# Substitutions in an antibody Fv against a Bacteroides TonB-dependent receptor

The target was a TonB-dependent receptor from unclassified Bacteroides, possibly a single domain of it.

Target sequence: MAADDAKDKESATAKISISGTIIDETTGESLAGVSVSLEGTDRTVYTDFDGKFKFSGVAPGEYTIKTTFISYKAFSSKVNAEPNKKNALNVKLKSLAM

Starting Fv, numbered sequentially along each chain: VH: QVKLVESGGGVVQPGRSLRLSCEASGFSISSYYMHWVRQAPGKGLEWVAVITPDGSQTYYADSVKGRFTISRDNSKNTVFMQMDSLRAEDTAVYYCHRLLLKKDSFSQYWGQGTLVTVSS VL: DIQMTQSPSTLSASVGDRVTITCRASQFISNLLAWYQQKPGKAPKLLIYKATSLESGVPSRFSGSGSETHFTLTISSLQPDDVATYYCQELIPQSLTFGQGTKVEIK

Here is the predicted structure of the unmutated complex.
Amino acid sequence: MAADDAKDKESATAKISISGTIIDETTGESLAGVSVSLEGTDRTVYTDFDGKFKFSGVAPGEYTIKTTFISYKAFSSKVNAEPNKKNALNVKLKSLAM
Amino acid sequence: QVKLVESGGGVVQPGRSLRLSCEASGFSISSYYMHWVRQAPGKGLEWVAVITPDGSQTYYADSVKGRFTISRDNSKNTVFMQMDSLRAEDTAVYYCHRLLLKKDSFSQYWGQGTLVTVSS
Amino acid sequence: DIQMTQSPSTLSASVGDRVTITCRASQFISNLLAWYQQKPGKAPKLLIYKATSLESGVPSRFSGSGSETHFTLTISSLQPDDVATYYCQELIPQSLTFGQGTKVEIK
């Protein structure tokens, strides 16, 4: 109970999201099926056909977003999720076949 | 106009090897992930392997890891699968499969399949 | 690893019936799902992509719904030509897991 207390309280009271769009850095094309992890949680989502992802019901705080995708270099970025803010990222992935 | 034609199937004894080929026409495989999917007689579809457009990465289903190797020769517009240490449970029709997800469309194709039978 | 659980395994219905097949993903896969029809001796035929988008040339009695983890293929009025096995497939490039299939039969 105590170990998860801050996480549970923030999750129960916060209705914010972290979202973003993932594209190929060189071509500008949207990348569908990119695995996006919110580090420090068990949450993983995948980008849709438009290259968009969303984590709903996120407690305010600092997170690290990590991506993995076949043929692309892994990406990592910090995000500070704040109430009443968009909390959106524009991610550009580099192809491994440079 | 996209066409995928698999070949190399046949009847072999357990422990032997086969090499499957998938020849593409109507597009260049150099731009696409290429997959093998198999279907045992009377059973469902099982994804087997994928290779990246430039051939730099491959991934396999656990059931075939260490025994099967997917490869490509873009100059011949052909994908291969080397199947070693074949087992009875590898008996299936093997399909070559191309996928591309785009913002407002989904481009996918299947070959006709090639039958591999592993029996004594 | 993503697991796809498809139900029912077999479905028997009369011509004209509404038929519903479900597919559940073990992870949130957004709209990365396709539905296929397969007849004996043939390669699978695409029906629905993007979870809800009807492929060109597919009869409008087919529809897809759902997102994230729960997906449904519906045939609004079953026809004899719809006797086949149906599969869902998640579209994550390095896994591409299929459901186990649903065989649809006419009573």

All structures and outcomes described here were computed, and none was measured.

Round 1. VH Lys102Leu replaced a CDR-H3 lysine that only grazed target Phe49. The substitution was predicted to be deleterious, and the starting design remained the baseline. The leucine made marginal contact with target Glu29 and Phe49, while VH Lys103 gained contact with target Ser30. Removing a positive charge near the glutamate may explain the loss.

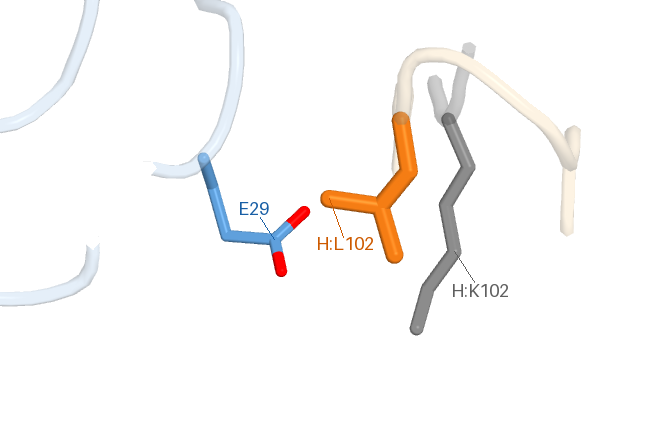
VH Lys102Leu near target Glu29, with the old side chain gray, the new one orange and the target blue. In every panel, a dashed line is a polar contact in that particular model; the text follows the consensus of the predictions, so the two can differ.

Round 2. VH Tyr33Lys was paired with VL Leu32Ala. The CDR-H1 tyrosine had packed against target Ile70 and Ser71, hydrogen-bonding to the Ile70 backbone and to Ser71, and the CDR-L1 leucine had contacted target Asp48 and Phe49. The pair scored far below the baseline and was dropped. No reliable binding pose emerged, possibly because packing was removed from two parts of the site at once.

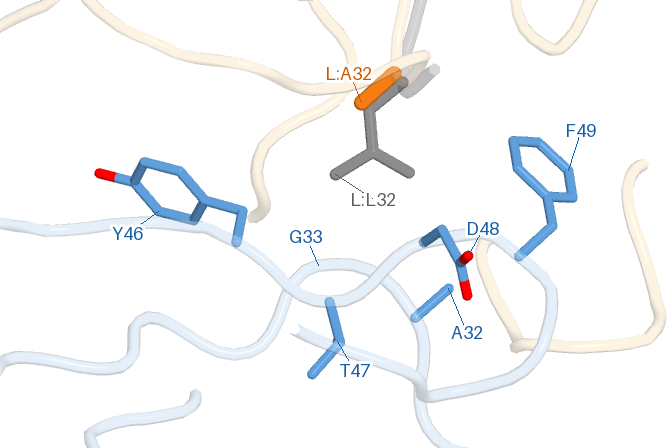
VL Leu32Ala, overlaid on the earlier design's pose, near target Tyr46, Asp48 and Phe49.

Round 3. VH Thr52Leu enlarged a CDR-H2 residue lying against target Ile70 and Ser71. The variant was predicted to bind more weakly and was not kept. Leucine retained both contacts, but VL Leu32 lost its contact with target Asp48. The longer side chain may have nudged the Fv out of position.

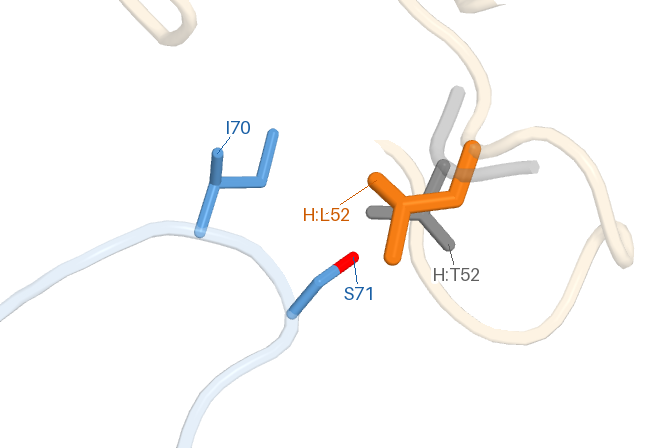
VH Thr52Leu beside target Ile70 and Ser71.

Round 4. VH Ser105Tyr was combined with VL Asn31Asp. The CDR-H3 serine had brushed target Phe49, and the CDR-L1 asparagine had hydrogen-bonded to that residue's backbone. The combination was predicted to be beneficial and became the baseline. VH Tyr105 stayed peripheral, whereas VL Asp31 kept the hydrogen bond and packed against target Asp48 and Phe49. VL Gln27 also gained packing with target Tyr46. The closer fit may have outweighed repulsion between the aspartates, although neither substitution was tested alone.

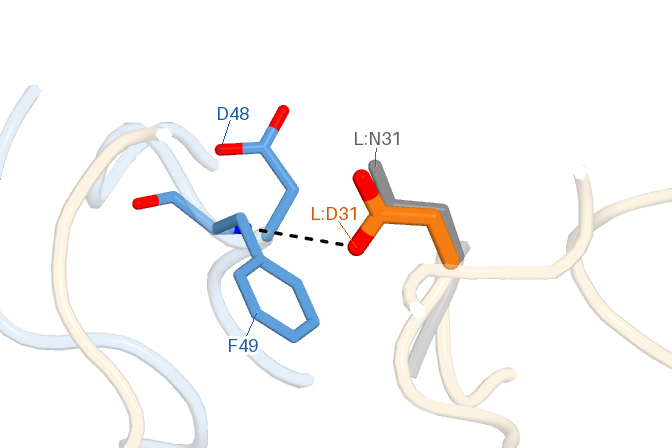
VL Asn31Asp beside target Asp48 and Phe49.

Round 5. VH Val50Tyr put an aromatic ring where a CDR-H2 valine had touched target Ile70. It was predicted to diminish binding sharply and was discarded. The tyrosine still met Ile70, but VL Pro93 exchanged target Ile70 for Gly33, VH Phe106 lost target Phe49, and VL Gln27 lost its packing with target Tyr46. Such scattered changes suggested that the ring was too bulky.

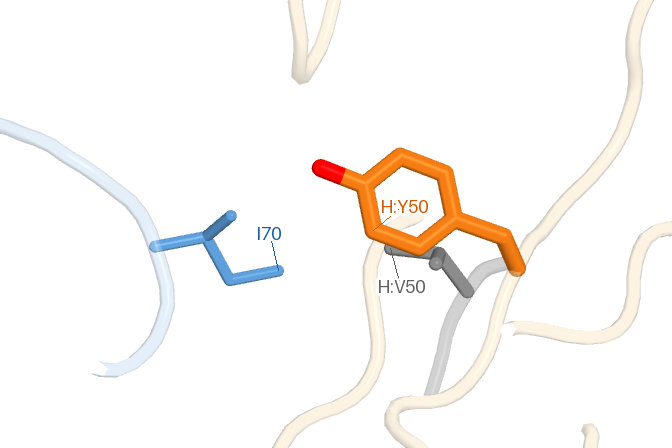
VH Val50Tyr beside target Ile70.

Round 6. VH Gln57Trp accompanied VL Asp31Lys. The CDR-H2 glutamine had hydrogen-bonded to the backbone of target Ser71, and the aspartate had engaged target Asp48 and Phe49. This variant scored far below the baseline, which stood. The tryptophan reached target Ser71 and Leu96, but the lysine scarcely met Phe49. VH Tyr33 lost both hydrogen bonds and VH Leu101 lost target Ala32, which apparently outweighed a new salt bridge from VH Lys103 to target Asp50.

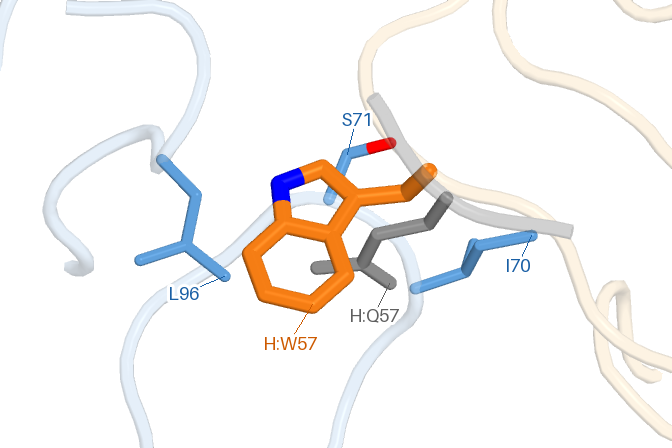
VH Gln57Trp with target Ile70, Ser71 and Leu96.

Round 7. VH Lys102Arg and VH Asp104Glu preserved two charges in CDR-H3. In the baseline, the lysine formed a salt bridge with target Glu29, and the aspartate lay near the like-charged target Asp50. Together the substitutions were predicted to be harmful and were not retained. Arginine kept the bridge and added packing, glutamate remained near Asp50, and VL Gln27 no longer rested on target Tyr46. That lost contact or the longer acidic side chain may have been responsible.

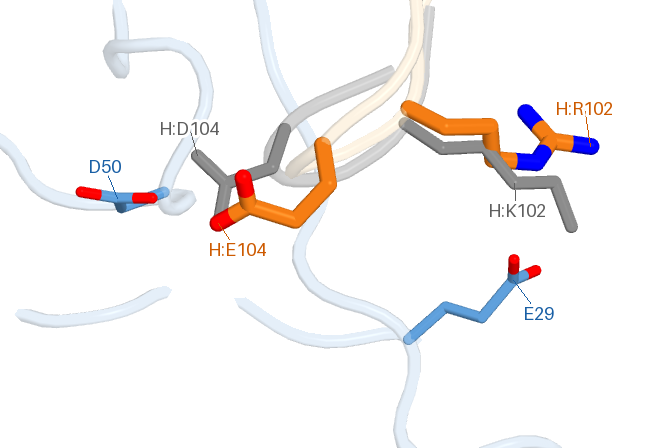
VH Lys102Arg and VH Asp104Glu with target Glu29 and Asp50.

Round 8. VH Thr52Val was tested with VH Lys102Arg, at positions that contacted target Ile70 and Glu29, respectively. The pair was predicted to be neutral, leaving the baseline unchanged. Valine, similar in shape to threonine, kept the Ile70 contact, and arginine kept the salt bridge. VL Gln27 again lost its packing with target Tyr46. This pointed to VH Asp104Glu as the liability in round 7, unless valine was masking a cost of arginine here.

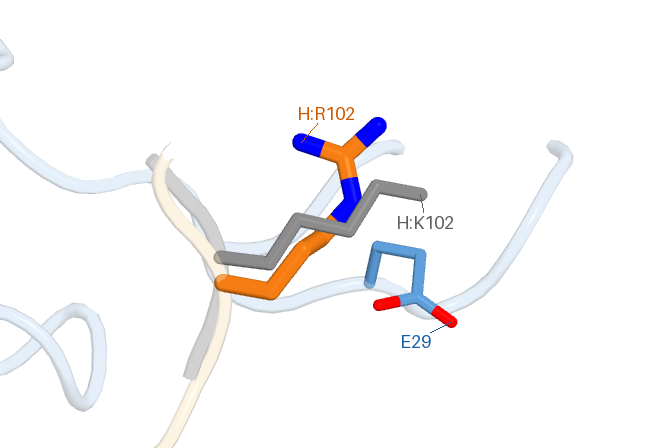
VH Lys102Arg beside target Glu29.

Round 9. VH Tyr59Ile replaced a CDR-H2 ring that rested on target Ile70. The variant was predicted to bind more tightly and became the baseline. Isoleucine maintained the Ile70 contact, and VH Gln57 joined it there as VL Pro93 withdrew. A smaller, branched hydrophobic side chain probably let CDR-H2 fit more closely around the target isoleucine.

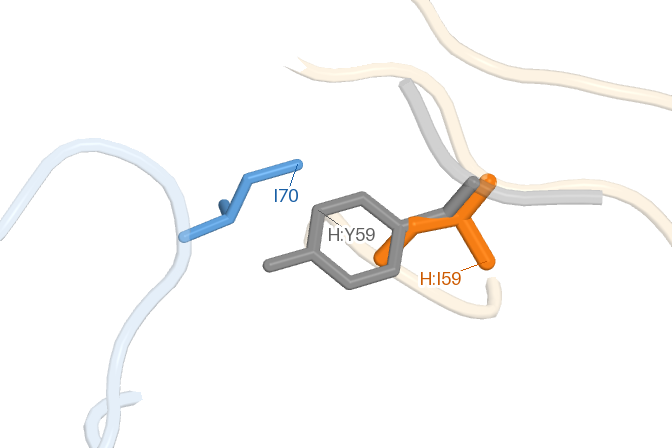
VH Tyr59Ile beside target Ile70.

Round 10. VL Lys50Leu removed the charge from a CDR-L2 residue lying against target Phe49. It was predicted to be strongly deleterious and was rejected. Leucine still touched Phe49, but VH Phe106 no longer did, and VL Asp31 parted from target Asp48. The lysine may have served two purposes, offering its aliphatic stem to the ring and its charge to an acidic neighborhood that included target Asp50.

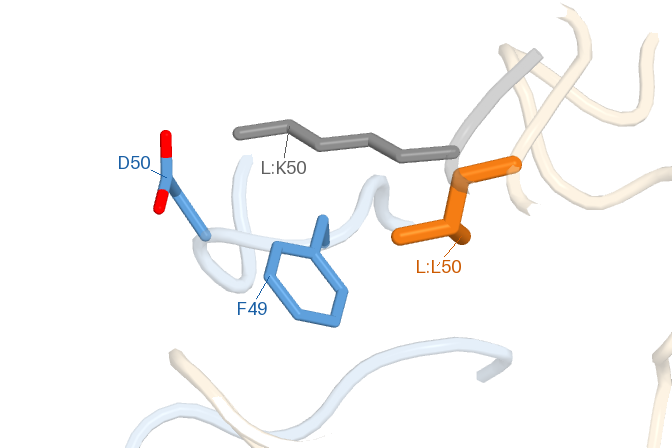
VL Lys50Leu with target Phe49 and Asp50.

Round 11. VL Asp31Lys, now alone, replaced the aspartate that packed against target Asp48 and Phe49 and hydrogen-bonded to the Phe49 backbone. It scored far below the baseline, so aspartate stayed. Lysine formed no salt bridge with Asp48 and only skimmed Phe49, while VL Leu32 and VL Leu91 lost their respective contacts with those target residues. Local fit and the hydrogen bond appeared to matter more than complementary charge, which could also account for round 6.

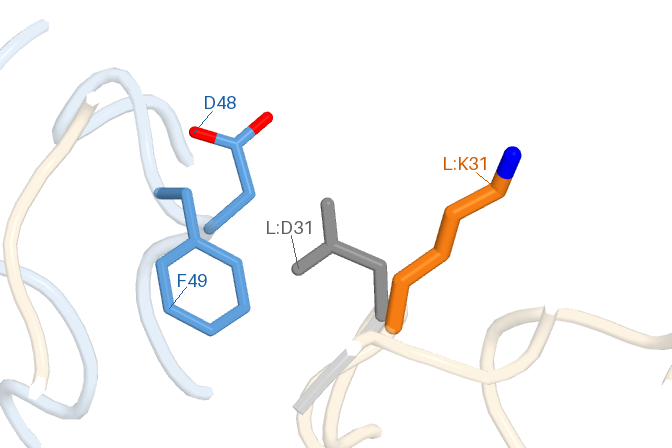
VL Asp31Lys with target Asp48 and Phe49.

Round 12. VL Ser30Arg in CDR-L1 was paired with VL Leu91Ile in CDR-L3. The serine had touched target Asp48, and the leucine target Phe49. The pair was predicted to diminish binding and was set aside. Arginine gained a salt bridge with Asp48 and a hydrogen bond to the backbone of target Lys52, and isoleucine still met Phe49. However, VL Asp31 lost its packing and hydrogen bond, suggesting that the new interactions came at the expense of more valuable ones.

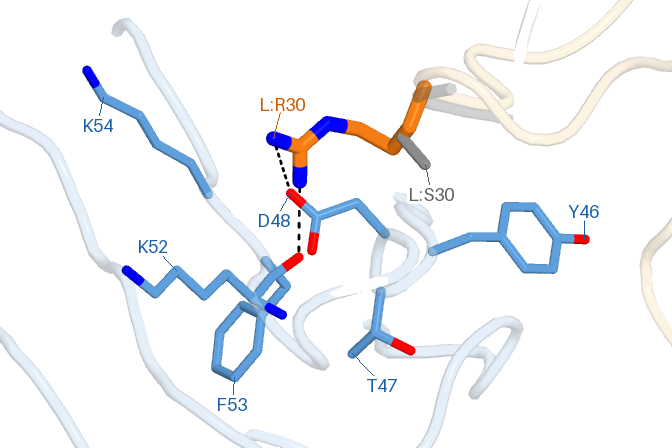
VL Ser30Arg with target Asp48, Lys52 and their neighbors.

Round 13. VH Phe106Pro and VL Ile92Leu altered a CDR-H3 contact with target Phe49 and a CDR-L3 contact with target Tyr46. The variant was predicted to bind much more weakly and was dropped. Proline made no stable target contact. Leucine kept Tyr46 and added target Gly33, but VL Gln27 lost its packing and VL Phe28 its main-chain hydrogen bond with Tyr46. Losing the aromatic ring was a plausible cause, though the two effects could not be separated.

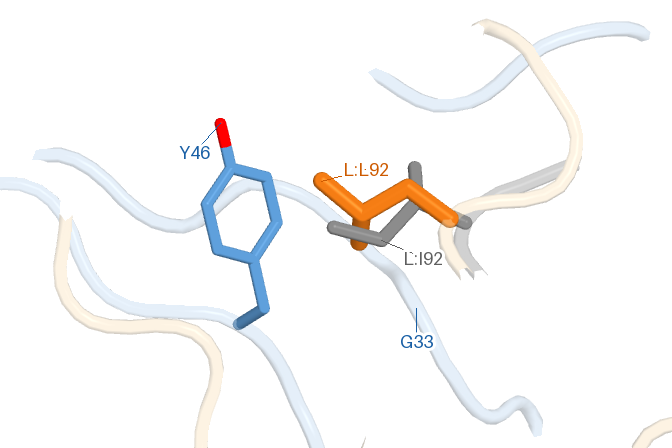
VL Ile92Leu with target Gly33 and Tyr46.

Round 14. VH Val50Ile added one carbon to a residue that now only grazed target Ile70. It scored below the baseline, and valine was retained. Isoleucine packed more fully against Ile70, but VL Gln27 and VL Phe28 lost their respective packing and hydrogen bond with target Tyr46. As with tyrosine, extra bulk here seemed to disturb VL contacts elsewhere.

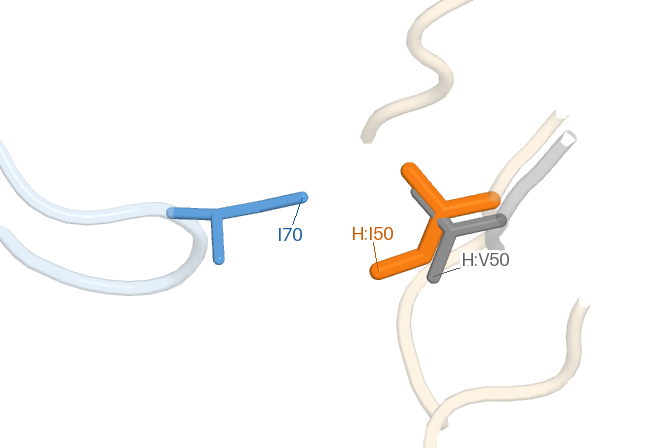
VH Val50Ile beside target Ile70.

Round 15. VH Thr52Asn was combined with VH Leu101Lys. The threonine had contacted target Ile70, and the CDR-H3 leucine target Ala32 and Phe49. The combination was predicted to be very harmful and was not kept. Asparagine traded Ile70 packing for a hydrogen bond to target Ser71, while lysine kept the leucine's contacts and bonded to the Phe49 backbone. The VH Lys102 salt bridge disappeared, as did packing by VL Asp31 on target Asp48 and VL Leu91 on Phe49. These more polar residues probably suited the hydrophobic patches poorly.

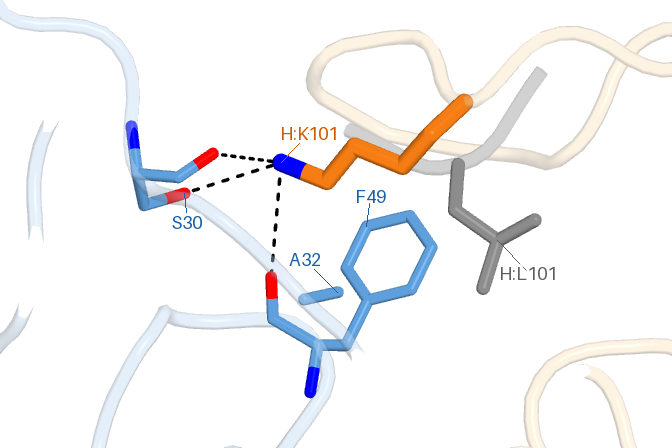
VH Leu101Lys with target Ser30, Ala32 and Phe49.

Round 16. VH Tyr33Phe accompanied VL Gln27Gly. The tyrosine had packed against target Ile70 and hydrogen-bonded to its backbone and to target Ser71, and the CDR-L1 glutamine had rested on target Tyr46. The pair was predicted to boost binding and became the baseline. Phenylalanine kept only the Ile70 packing, and glycine had no persistent target contact. The contacts did not explain the gain, but those hydrogen bonds appeared dispensable.

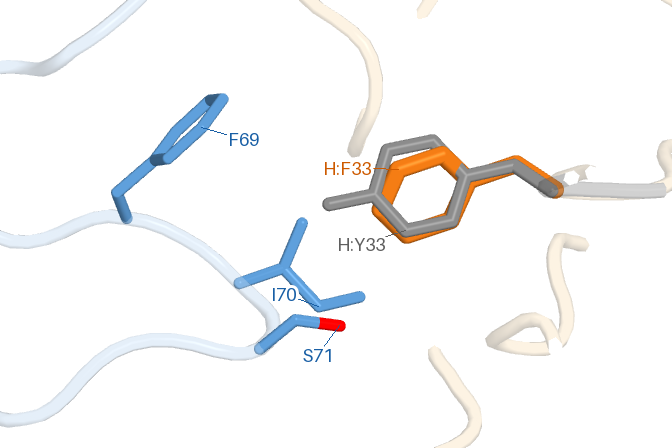
VH Tyr33Phe with target Phe69, Ile70 and Ser71.

Round 17. VL Leu91Ala shortened a side chain lying against target Phe49. The substitution was predicted to be strongly deleterious, and leucine stayed. Alanine made no lasting contact with the target, and VL Phe28 lost its main-chain hydrogen bond with target Tyr46. The truncation probably left a gap beside the Phe49 ring.

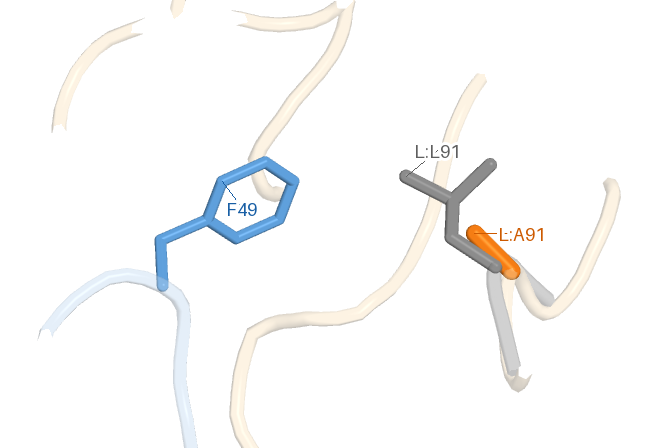
VL Leu91Ala near target Phe49.

Round 18. VH Val50Trp was paired with VL Lys50Met. The valine had lightly touched target Ile70, and the lysine had packed against target Phe49. The variant scored far below the baseline and was discarded. Both new residues packed against those same partners, and a few contacts formed elsewhere, but VL Gln94 lost Ile70. Crowding at VH position 50 and loss of charge at VL position 50 may both have contributed, in line with rounds 5, 10 and 14.

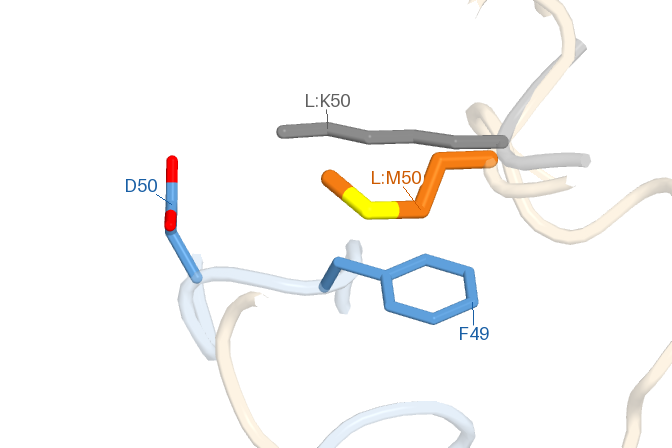
VL Lys50Met with target Phe49 and Asp50.

The best design was that of round 16, carrying VH Tyr33Phe, Tyr59Ile and Ser105Tyr together with VL Gln27Gly and Asn31Asp. It was predicted to bind far more tightly than the starting Fv, and its interface was modelled with confidence.

Final design: VH: QVKLVESGGGVVQPGRSLRLSCEASGFSISSYFMHWVRQAPGKGLEWVAVITPDGSQTIYADSVKGRFTISRDNSKNTVFMQMDSLRAEDTAVYYCHRLLLKKDYFSQYWGQGTLVTVSS VL: DIQMTQSPSTLSASVGDRVTITCRASGFISDLLAWYQQKPGKAPKLLIYKATSLESGVPSRFSGSGSETHFTLTISSLQPDDVATYYCQELIPQSLTFGQGTKVEIK

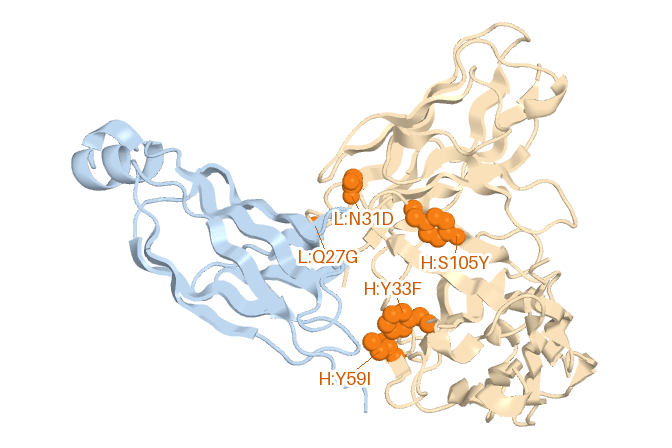
The final complex, with the target pale blue, the Fv pale orange and side chains differing from the start as orange spheres.

Overall, the predictions favored close hydrophobic packing around two target loop residues, Phe49 and Ile70. Phe49 was surrounded by VH Leu101 and Phe106 and by VL Leu32, Lys50 and Leu91, and single substitutions supported keeping the bulk of VL Leu91 and the charge of VL Lys50. Ile70 was met by an aromatic ring at VH 33, a compact threonine at VH 52 and isoleucine in preference to tyrosine at VH 59, along with VH Gln57 and VL Gln94. At VH 50, valine outscored every larger residue tried.

Around these patches, the predictions favored a short side chain at VL 31 that hydrogen-bonded to the target Phe49 backbone, and a positive residue at VH 102 near target Glu29. Target Tyr46, on a strand, was held by VL Ile2, VL Ile92 and the VL Phe28 backbone. The predictions argued against enlarging VH 50, placing leucine at VH 52, stripping packing from target Phe49, or putting lysine at VL 31 merely because an acid lay nearby. New salt bridges and hydrogen bonds did not rescue variants that lost established packing.